A glutamine on an exposed loop stood out in the site on the target, a fimbrial protein from Enterobacterales: the first and third heavy-chain binding loops of the starting antibody Fv both converged on it. All structures and binding changes described here came from a computational model that assessed predicted interfaces, and none was measured.

Target sequence: MKFSSKFLLGPLFLAPLMAMADAPQSPATATASINVSAEVAGSVALLSADSNHLSDMQLQYSPAKGLEEAKQSVKIATNDSTHGVDVSLVEPLKLTDSASNKSVDMTVLLGSKVLGTPSQHFAAAQFNNGETQPMDLIIKQTKPGTLDAGNYEGRLNIVLTQSTNT

Starting Fv: VH: EVQLVESGGGLVKPGGSLKLSCAASGFTFSEYFMSWVRQTPEKRLEWVAMIYSGGDSTYYPDSVKGRFTISRDNAKNTLYLQMSSLRSEDTAMYYCARLNAAGFFKYWGQGTLVTVSA VL: DIQMTQSPASQSASLGESVTITCLASQTIDSDLAWYQQKPGKSPQLLIYAASNLADGVPSRFSGSGSGTKFSFKISSLQAEDFVSYYCQQYYDPPFTFGGGTKLEIK

Here is the predicted structure of the unmutated complex.
Amino acid sequence: MKFSSKFLLGPLFLAPLMAMADAPQSPATATASINVSAEVAGSVALLSADSNHLSDMQLQYSPAKGLEEAKQSVKIATNDSTHGVDVSLVEPLKLTDSASNKSVDMTVLLGSKVLGTPSQHFAAAQFNNGETQPMDLIIKQTKPGTLDAGNYEGRLNIVLTQSTNT
Amino acid sequence: EVQLVESGGGLVKPGGSLKLSCAASGFTFSEYFMSWVRQTPEKRLEWVAMIYSGGDSTYYPDSVKGRFTISRDNAKNTLYLQMSSLRSEDTAMYYCARLNAAGFFKYWGQGTLVTVSA
Amino acid sequence: DIQMTQSPASQSASLGESVTITCLASQTIDSDLAWYQQKPGKSPQLLIYAASNLADGVPSRFSGSGSGTKFSFKISSLQAEDFVSYYCQQYYDPPFTFGGGTKLEIK
């Protein structure tokens, strides 16, 4: 894909790319990069499944479908597994292309719970020896679909708090 | 691909015992919590046991506590359910299921039928 | 224990219609609810998790909603293969409990 901006320098899109043929006339490339961080409150942490630091996540773009989901295997660790852990986001995740100011809403799942500013409860029974089993941290477009060309970036901040409930 | 294959079901008299097995493949068995879920002739689904990934802790609902023992052999990738003091109400299809970290079941075996009858 | 009350126990409908199945929890379970489909002679198959999220490969005619204690599962534009059984399950706290099931029958 090498059709580029209108700075007169690039070749033009071929007309009727969407007629019927397999002509790839939408050469847009979208990439998404997400920093992942966790705020630790007390003796609670979000770790990679092998007990290392979380990785930044890069979502791959499919011209037919939009952003493919990205996932990372993680676990929650706590020093006090007699109470559960509450998990929330500091703010809803959006990826923004700074050049156009276009953005896309992202859904974040942790262990198949949808994270948002309201907290999600991981019950004490889900912890063995202070840790959950491995679970997926998944980031995907809230509404599937293609994006305009751009470089979409965002920051995911996850807050984990020792619950007062079991 | 995740596969779970149960075996060991059959006909047993009330008060009898039976041990079910579940062979697991396609994933790192020792990292996951596992469960047994049963389906009665009335088609009710009942969770009957959970075992933590290391096999060090278990959980049972009251209906089977003290009569059923879940265990695992992580070296053989095998889950077990030892059933004792069987009653007619234990008649069911018994499924091996991998427990998701949230608590639901995406991966199920085909089931093995246990019939408790005089 | 958390009790799940699923209704109706059975439902007749025609191809192309829509149906809604309801589960009530005896206490709040946040959004920790899954929906399963079970074809005759097969094990349950996950359709929906977290009350409203479709599992991979599940057609968009299936949907779920709700939080707290009341949950709904809807099938739009019923297809022939949809006339099977459906179950909800809470995973908020053990013991993990299921609804009583709904058998969907073709009219």

Antibody residues carry the prefix H: or L: for the heavy or light chain, and target residues carry none. Numbering runs sequentially along each chain and follows no antibody convention.

In the starting model, this glutamine, Gln133, formed backbone hydrogen bonds with H:Phe33, H:Leu99 and H:Asn100. CDR-H2 lay along the stretch from Ala125 to Asn129, H:Phe104 and L:Tyr49 met Ser112, and L:Asp32 formed a salt bridge with Lys113. Each variant was built on and compared with the baseline, the best design up to that point, which was initially the starting Fv.

## Variant 1: L:Pro94

This variant had phenylalanine in place of L:Pro94, a CDR-L3 residue that rested against Ala125. Introducing the phenylalanine was predicted to lower binding to the target. The complex could not be placed reliably, so no new contacts could be read. Proline is compact and restricts the backbone, and a large ring may have crowded Ala125 or altered the loop. The edit was not kept.

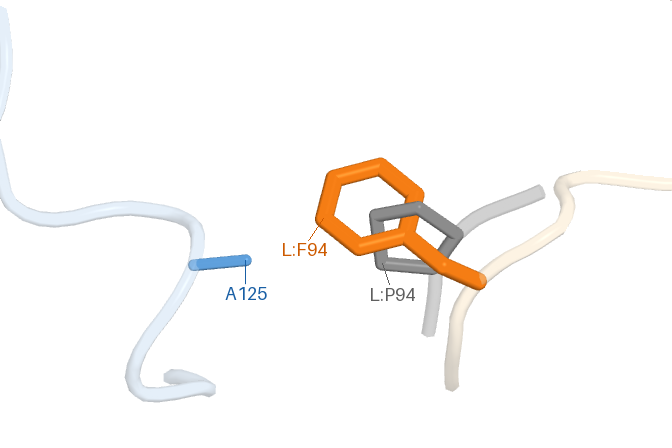
Phenylalanine in place of L:Pro94 beside Ala125, with the old side chain in gray, the new one in orange and the target in blue. In every panel, a dashed line is a polar contact in that particular model; the discussion ignores those that don't recur across predictions.

## Variant 2: H:Tyr32 and H:Asn100

Asparagine in place of H:Tyr32 (CDR-H1) was combined with serine in place of H:Asn100 (CDR-H3). The tyrosine had only grazed Gln133, whereas H:Asn100 shared a backbone hydrogen bond with it. The predicted outcome for engagement of the target was a loss. No dependable pose emerged. A backbone bond can in principle survive a side-chain change, so altered loop shape was one possible cause, but neither edit was isolated. Both were dropped.

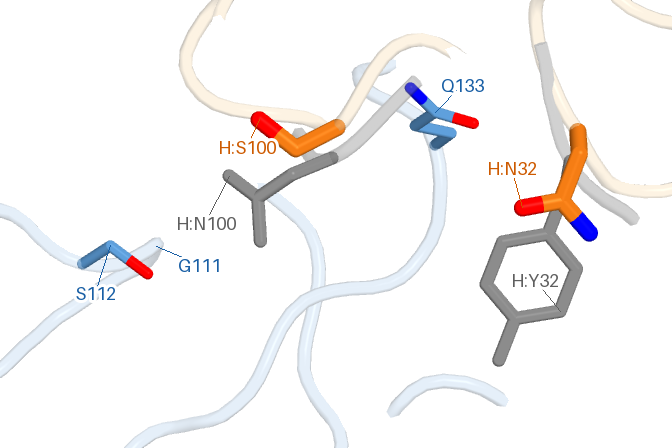
Serine in place of H:Asn100 and asparagine in place of H:Tyr32, with Gly111, Ser112 and Gln133.

## Variant 3: H:Phe104 and L:Tyr49

Here tyrosine in place of H:Phe104 (CDR-H3) and arginine in place of L:Tyr49 (framework) were examined. Both original rings had lain against Ser112. Modelled binding to the target was diminished by the pair, and the binding geometry was left uncertain. An added hydroxyl and a positive charge may have been costly to bury near Ser112, although their effects could not be separated. The baseline was unchanged.

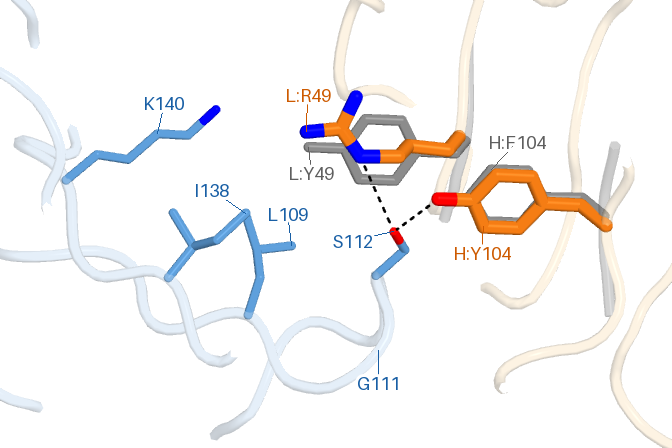
Arginine in place of L:Tyr49 and tyrosine in place of H:Phe104, with Leu109, Gly111, Ser112, Ile138 and Lys140.

## Variant 4: histidine in place of H:Phe33

The single edit was histidine in place of H:Phe33. This CDR-H1 residue had packed against Gln126, Asn128 and Gln133, in addition to its backbone bond with Gln133. Predicted affinity for the variant went down sharply, and no reliable pose was obtained. Histidine is flat and aromatic, but smaller and more polar than phenylalanine, which suggested that these amide-bearing residues were better covered by a broad nonpolar face. The edit was discarded.

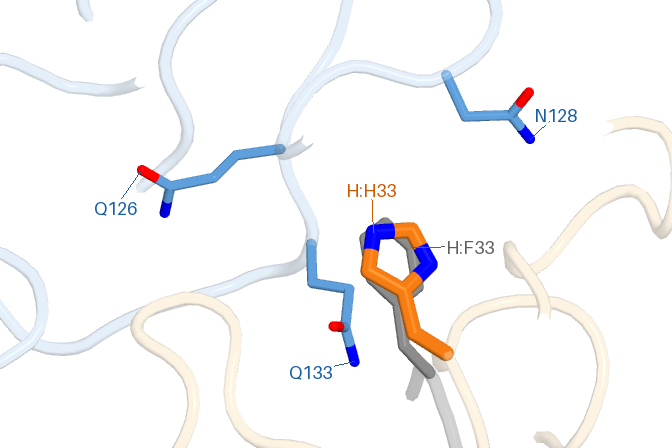
Histidine in place of H:Phe33, with Gln126, Asn128 and Gln133.

## Variant 5: glutamine in place of H:Phe33

Glutamine in place of H:Phe33 removed the ring that had met Gln126, Asn128 and Gln133. Introducing it lowered computed binding, though less severely than histidine had. Again the model settled on no trustworthy arrangement. An amide could in principle hydrogen-bond with those neighbours, but that capacity apparently did not make up for the packing of a rigid phenyl group. The phenylalanine stayed.

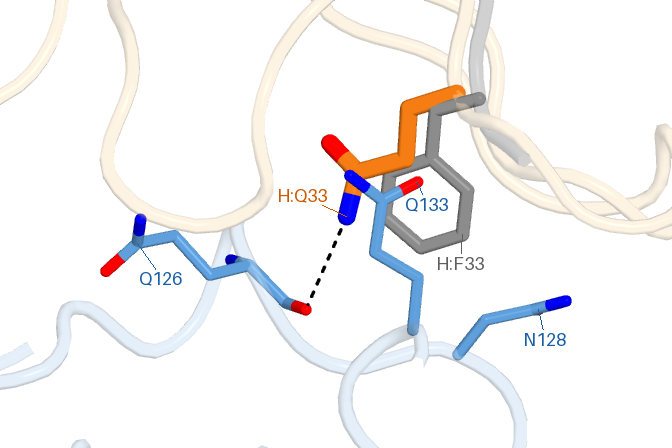
Glutamine in place of H:Phe33, with Gln126, Asn128 and Gln133.

## Variant 6: L:Tyr49 and L:Ala50

This variant carried tryptophan in place of L:Tyr49 and leucine in place of L:Ala50 (CDR-L2). The tyrosine had pressed on Ser112, and the alanine had made marginal contact with Ser112 and Val114. The modelled outcome for engagement was a loss. With the pose unresolved, the cause could only be inferred: enlarging adjacent side chains may have left too little room for the Ser112 loop. Neither edit was retained.

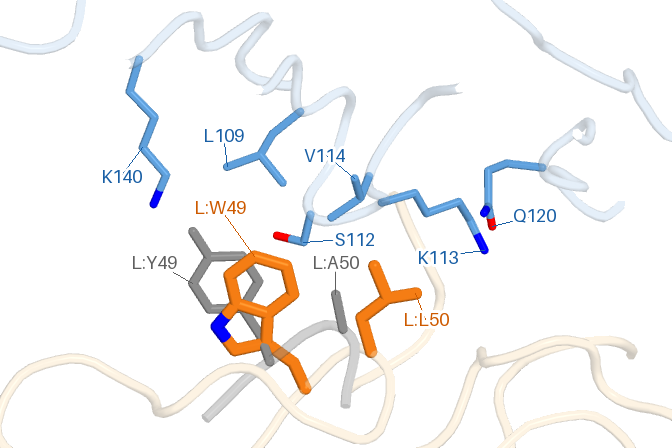
Tryptophan in place of L:Tyr49 and leucine in place of L:Ala50, with target residues including Leu109, Ser112, Lys113 and Val114.

## Variant 7: H:Asp56 and L:Tyr92

Here tryptophan in place of H:Asp56 (CDR-H2) was examined alongside tryptophan in place of L:Tyr92 (CDR-L3). The aspartate had hydrogen-bonded to Asn128 and Asn129, and the tyrosine had leaned on His121. Predicted binding was diminished, and the new contacts could not be assigned. Losing a small hydrogen-bond acceptor beside the asparagines was a plausible cause, as was added bulk at either position. The baseline stood.

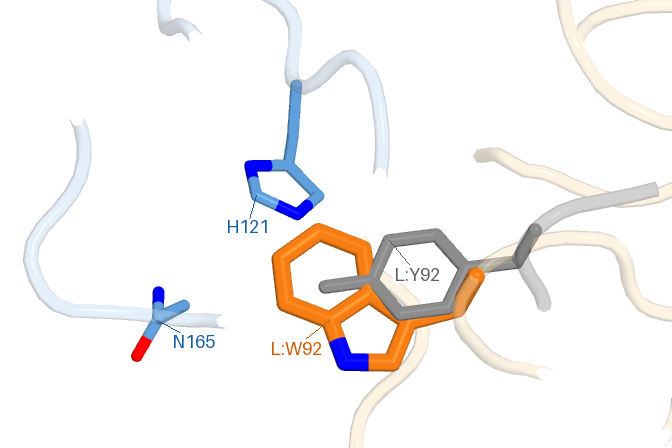
Tryptophan in place of L:Tyr92, with His121 and Asn165.

## Variant 8: H:Phe104

The edit was leucine in place of H:Phe104, whose ring had sat against Ser112. Predicted affinity for this variant went up substantially. The leucine itself only brushed Ser112, and the new contacts appeared elsewhere. H:Asn100 gained a hydrogen bond to Ser112 and a backbone hydrogen bond to Gln126, while L:Asp32 now packed against its salt-bridge partner, Lys113. A smaller side chain that remained hydrophobic probably allowed the surrounding loops to settle closer to the target. This variant became the baseline.

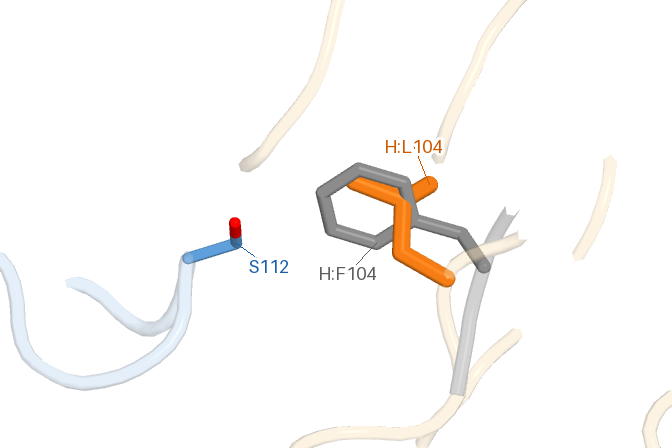
Leucine in place of H:Phe104, with Ser112.

## Variant 9: H:Tyr52 and L:Asp30

Tryptophan in place of H:Tyr52 (CDR-H2) was paired with serine in place of L:Asp30 (CDR-L1). The tyrosine had hydrogen-bonded to the Ala125 backbone and packed against Ala125, Phe127 and Asn128; the aspartate had skimmed Ser119, Gln120 and His121. Introducing the pair was predicted to lower binding. Tryptophan reproduced the tyrosine's contacts and serine gained a hydrogen bond to Gln120, but H:Asn100 lost its backbone bond to Gln126. That loss may have contributed, although the contacts did not clearly explain the result. Both edits were set aside.

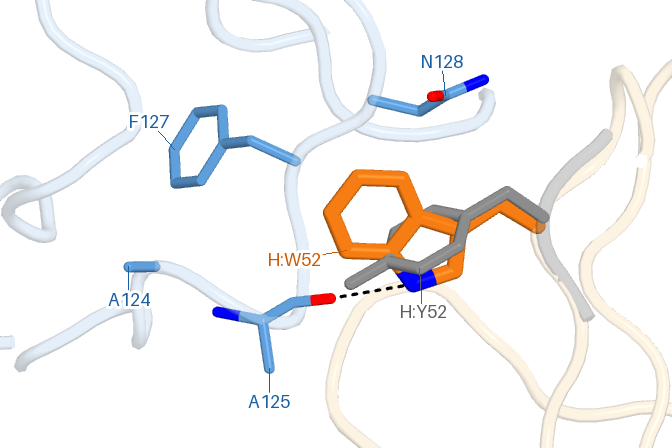
Tryptophan in place of H:Tyr52, with Ala124, Ala125, Phe127 and Asn128.

## Variant 10: H:Tyr32 and L:Tyr49

This variant had arginine in place of H:Tyr32 and leucine in place of L:Tyr49. In the baseline, H:Tyr32 scarcely reached Gln133 and Pro134, while L:Tyr49 lay against Leu109 and Ser112. The computed outcome for engagement was an improvement. H:Arg32 hydrogen-bonded to the backbone of Pro134, and L:Leu49 kept the contact with Ser112 while giving up Leu109. Arginine's length and donor groups suited an exposed backbone carbonyl, and leucine may have eased crowding near Ser112, but neither could be credited alone. Both joined H:Leu104 in the baseline.

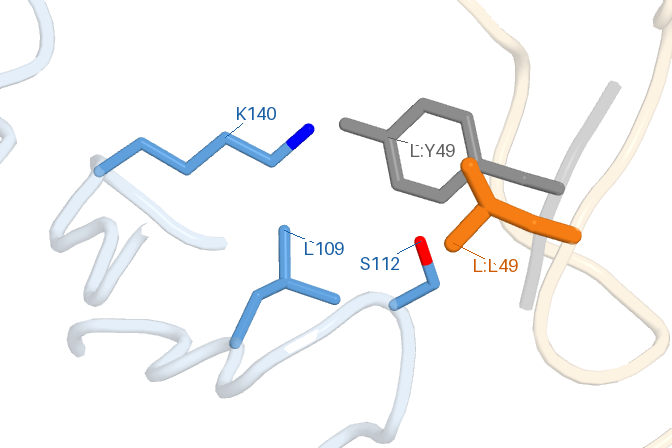
Leucine in place of L:Tyr49, with Leu109, Ser112 and Lys140.

## Variant 11: H:Tyr52 and L:Asp32

Here leucine in place of H:Tyr52 and valine in place of L:Asp32 (CDR-L1) were examined. The tyrosine had bonded to the Ala125 backbone and packed against Ala125 and Asn128; the aspartate had rested against Lys113 in a salt bridge. Predicted binding was greatly diminished, and no credible pose remained. Neither new side chain could supply the polar interaction of the old one, so anchors on both sides of the site were probably lost together. The share of each was unknown, and neither edit was kept.

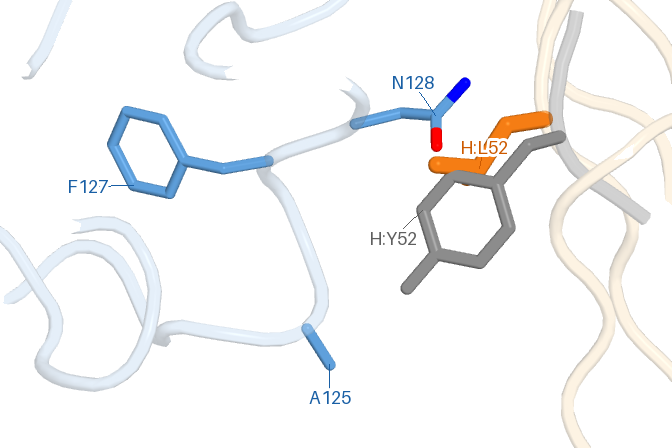
Leucine in place of H:Tyr52, with the variant laid onto the earlier design's pose beside Ala125, Phe127 and Asn128.

## Variant 12: H:Glu31 and L:Leu49

Lysine in place of H:Glu31 (CDR-H1) accompanied tyrosine in place of L:Leu49, a return to the starting residue. The glutamate had packed against Pro134 and the leucine against Ser112. Predicted affinity for the variant went down. The lysine only grazed Gln133 and Pro134, while the tyrosine again met Leu109 and Ser112. H:Leu104 lost the packing against Ser112 that it had acquired in the baseline. H:Tyr52 gained contact with Phe127, and L:Asp56 no longer sat near the like-charged Glu69, but these changes evidently did not compensate. Either the charge reversal or the restored ring could have been responsible. The baseline was retained.

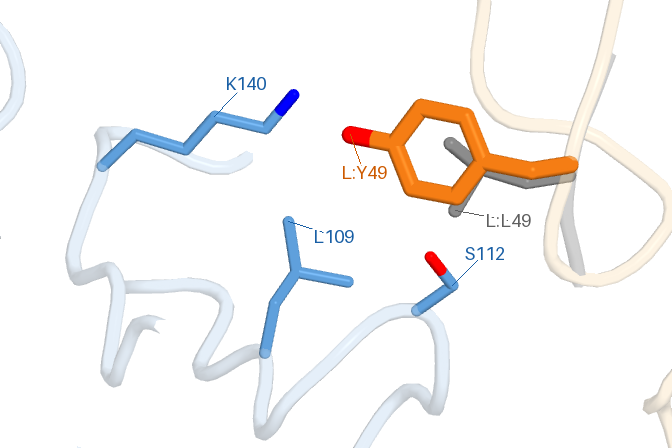
Tyrosine in place of L:Leu49, with Leu109, Ser112 and Lys140.

## Variant 13: H:Phe33 and L:Tyr92

The edits were leucine in place of H:Phe33, which had covered Gln126, Asn128 and Gln133, and valine in place of L:Tyr92, which by now touched His121 and Ala123 only lightly. Introducing them was predicted to lower binding markedly. Leucine kept the backbone bond and packing with Gln133 but no longer reached Gln126 or Asn128, and valine made only glancing contacts. H:Tyr52 gained contacts with Phe127 and H:Tyr59 with Ala125, whereas H:Glu31 lost its packing against Pro134 and H:Leu104 against Ser112. The result agreed with the earlier single edits in suggesting a need for the phenyl ring, although the valine may also have contributed. Both edits were rejected.

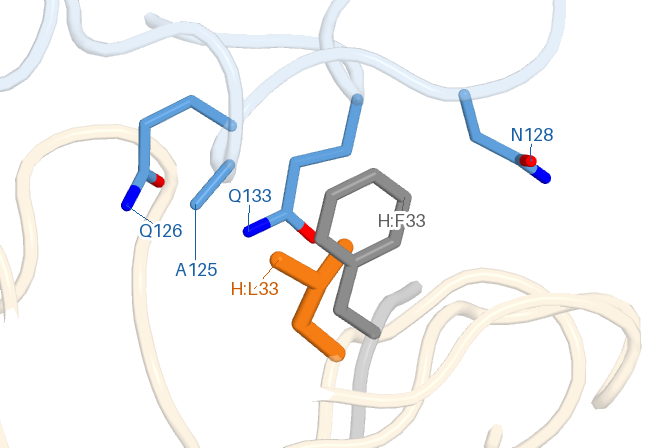
Leucine in place of H:Phe33, with Ala125, Gln126, Asn128 and Gln133.

## Variant 14: H:Glu31 and L:Asp93

Methionine in place of H:Glu31 was combined with histidine in place of L:Asp93 (CDR-L3). The glutamate had rested on Pro134, and the aspartate had been in faint contact with Ala123 and Thr166. The predicted outcome for engagement was essentially no change. Methionine merely skimmed Gln133 and Pro134, and histidine hydrogen-bonded to Thr166. H:Tyr52 picked up Phe127 while H:Phe33 lost Asn128. Small gains and losses may have cancelled, and the edits were not carried forward.

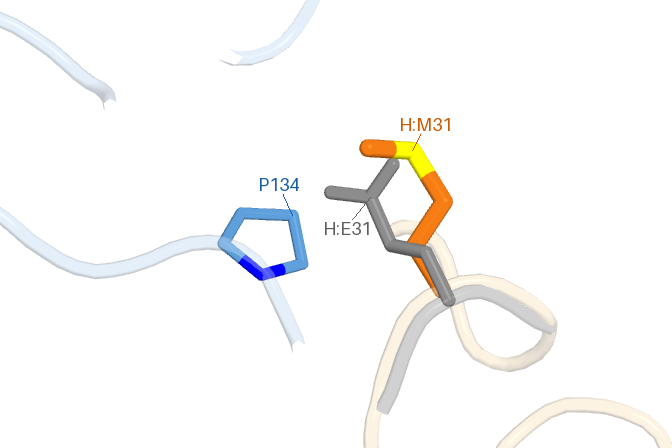
Methionine in place of H:Glu31, with Pro134.

## Variant 15: H:Ala102 and L:Tyr91

Here tryptophan in place of H:Ala102 (CDR-H3) and glycine in place of L:Tyr91 (CDR-L3) were examined. The alanine had packed against Lys113, and the tyrosine had hydrogen-bonded to the Ser112 backbone. Modelled binding was enhanced by the pair, and the pose shifted. H:Trp102 made a backbone hydrogen bond with Ser112 and lay against the helical residues Ala125 and Gln126, while L:Gly91 had no persistent target contact.

Elsewhere, H:Ala101 met Gly111, L:Asn53 met Leu109, and L:Leu54 gained a backbone hydrogen bond with Lys140. H:Asn100 lost its bonds to Ser112 and Gln133, and H:Tyr52 its packing against Ala125. Removing the light-chain ring may have made room for the heavy-chain indole, but neither edit was tested alone. Both were kept.

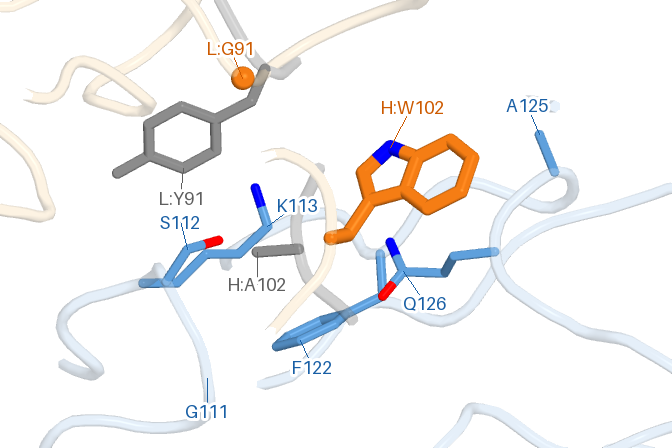
Tryptophan in place of H:Ala102 and glycine in place of L:Tyr91, with Gly111, Ser112, Lys113, Phe122, Ala125 and Gln126.

## Final design and preferences of the site

Variant 15 was the best design overall, with predicted binding far better than that of the starting Fv and a confidently modelled interface. It differed from the start by H:Arg32, H:Trp102, H:Leu104, L:Leu49 and L:Gly91.

Final Fv: VH: EVQLVESGGGLVKPGGSLKLSCAASGFTFSERFMSWVRQTPEKRLEWVAMIYSGGDSTYYPDSVKGRFTISRDNAKNTLYLQMSSLRSEDTAMYYCARLNAWGLFKYWGQGTLVTVSA VL: DIQMTQSPASQSASLGESVTITCLASQTIDSDLAWYQQKPGKSPQLLILAASNLADGVPSRFSGSGSGTKFSFKISSLQAEDFVSYYCQQGYDPPFTFGGGTKLEIK

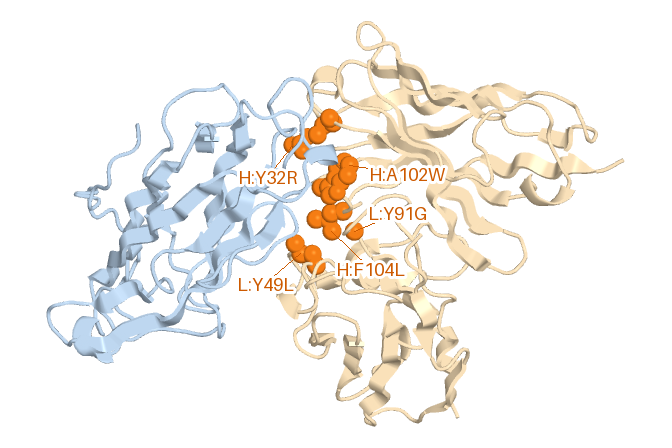
The whole final complex, with the target in pale blue, the binder in pale orange and the side chains that differ from the start as orange spheres.

Around Gln133, the predictions favored keeping H:Phe33, whose ring also covered Gln126. Histidine and glutamine each fared worse there, as did leucine within a pair. Polar contacts surrounded this ring: H:Arg32 with the Pro134 backbone, H:Tyr52 with the Ala125 backbone and H:Asp56 with Asn128. Across the site, L:Asp32 supplied a negative charge for Lys113. Every variant that replaced H:Tyr52, H:Asp56 or L:Asp32 lost predicted affinity, though always alongside a second edit.

Near Ser112, the predictions favored medium-sized aliphatic side chains over rings, clearly for H:Leu104 and more tentatively for L:Leu49. Added bulk was favored where H:Trp102 reached Ala125 and Gln126, in combination with the small L:Gly91. The predictions argued against crowding the Ser112 loop with larger or more polar groups at H:104, L:49 and L:50, against phenylalanine in place of L:Pro94, and against trading the polar anchors for hydrophobic side chains.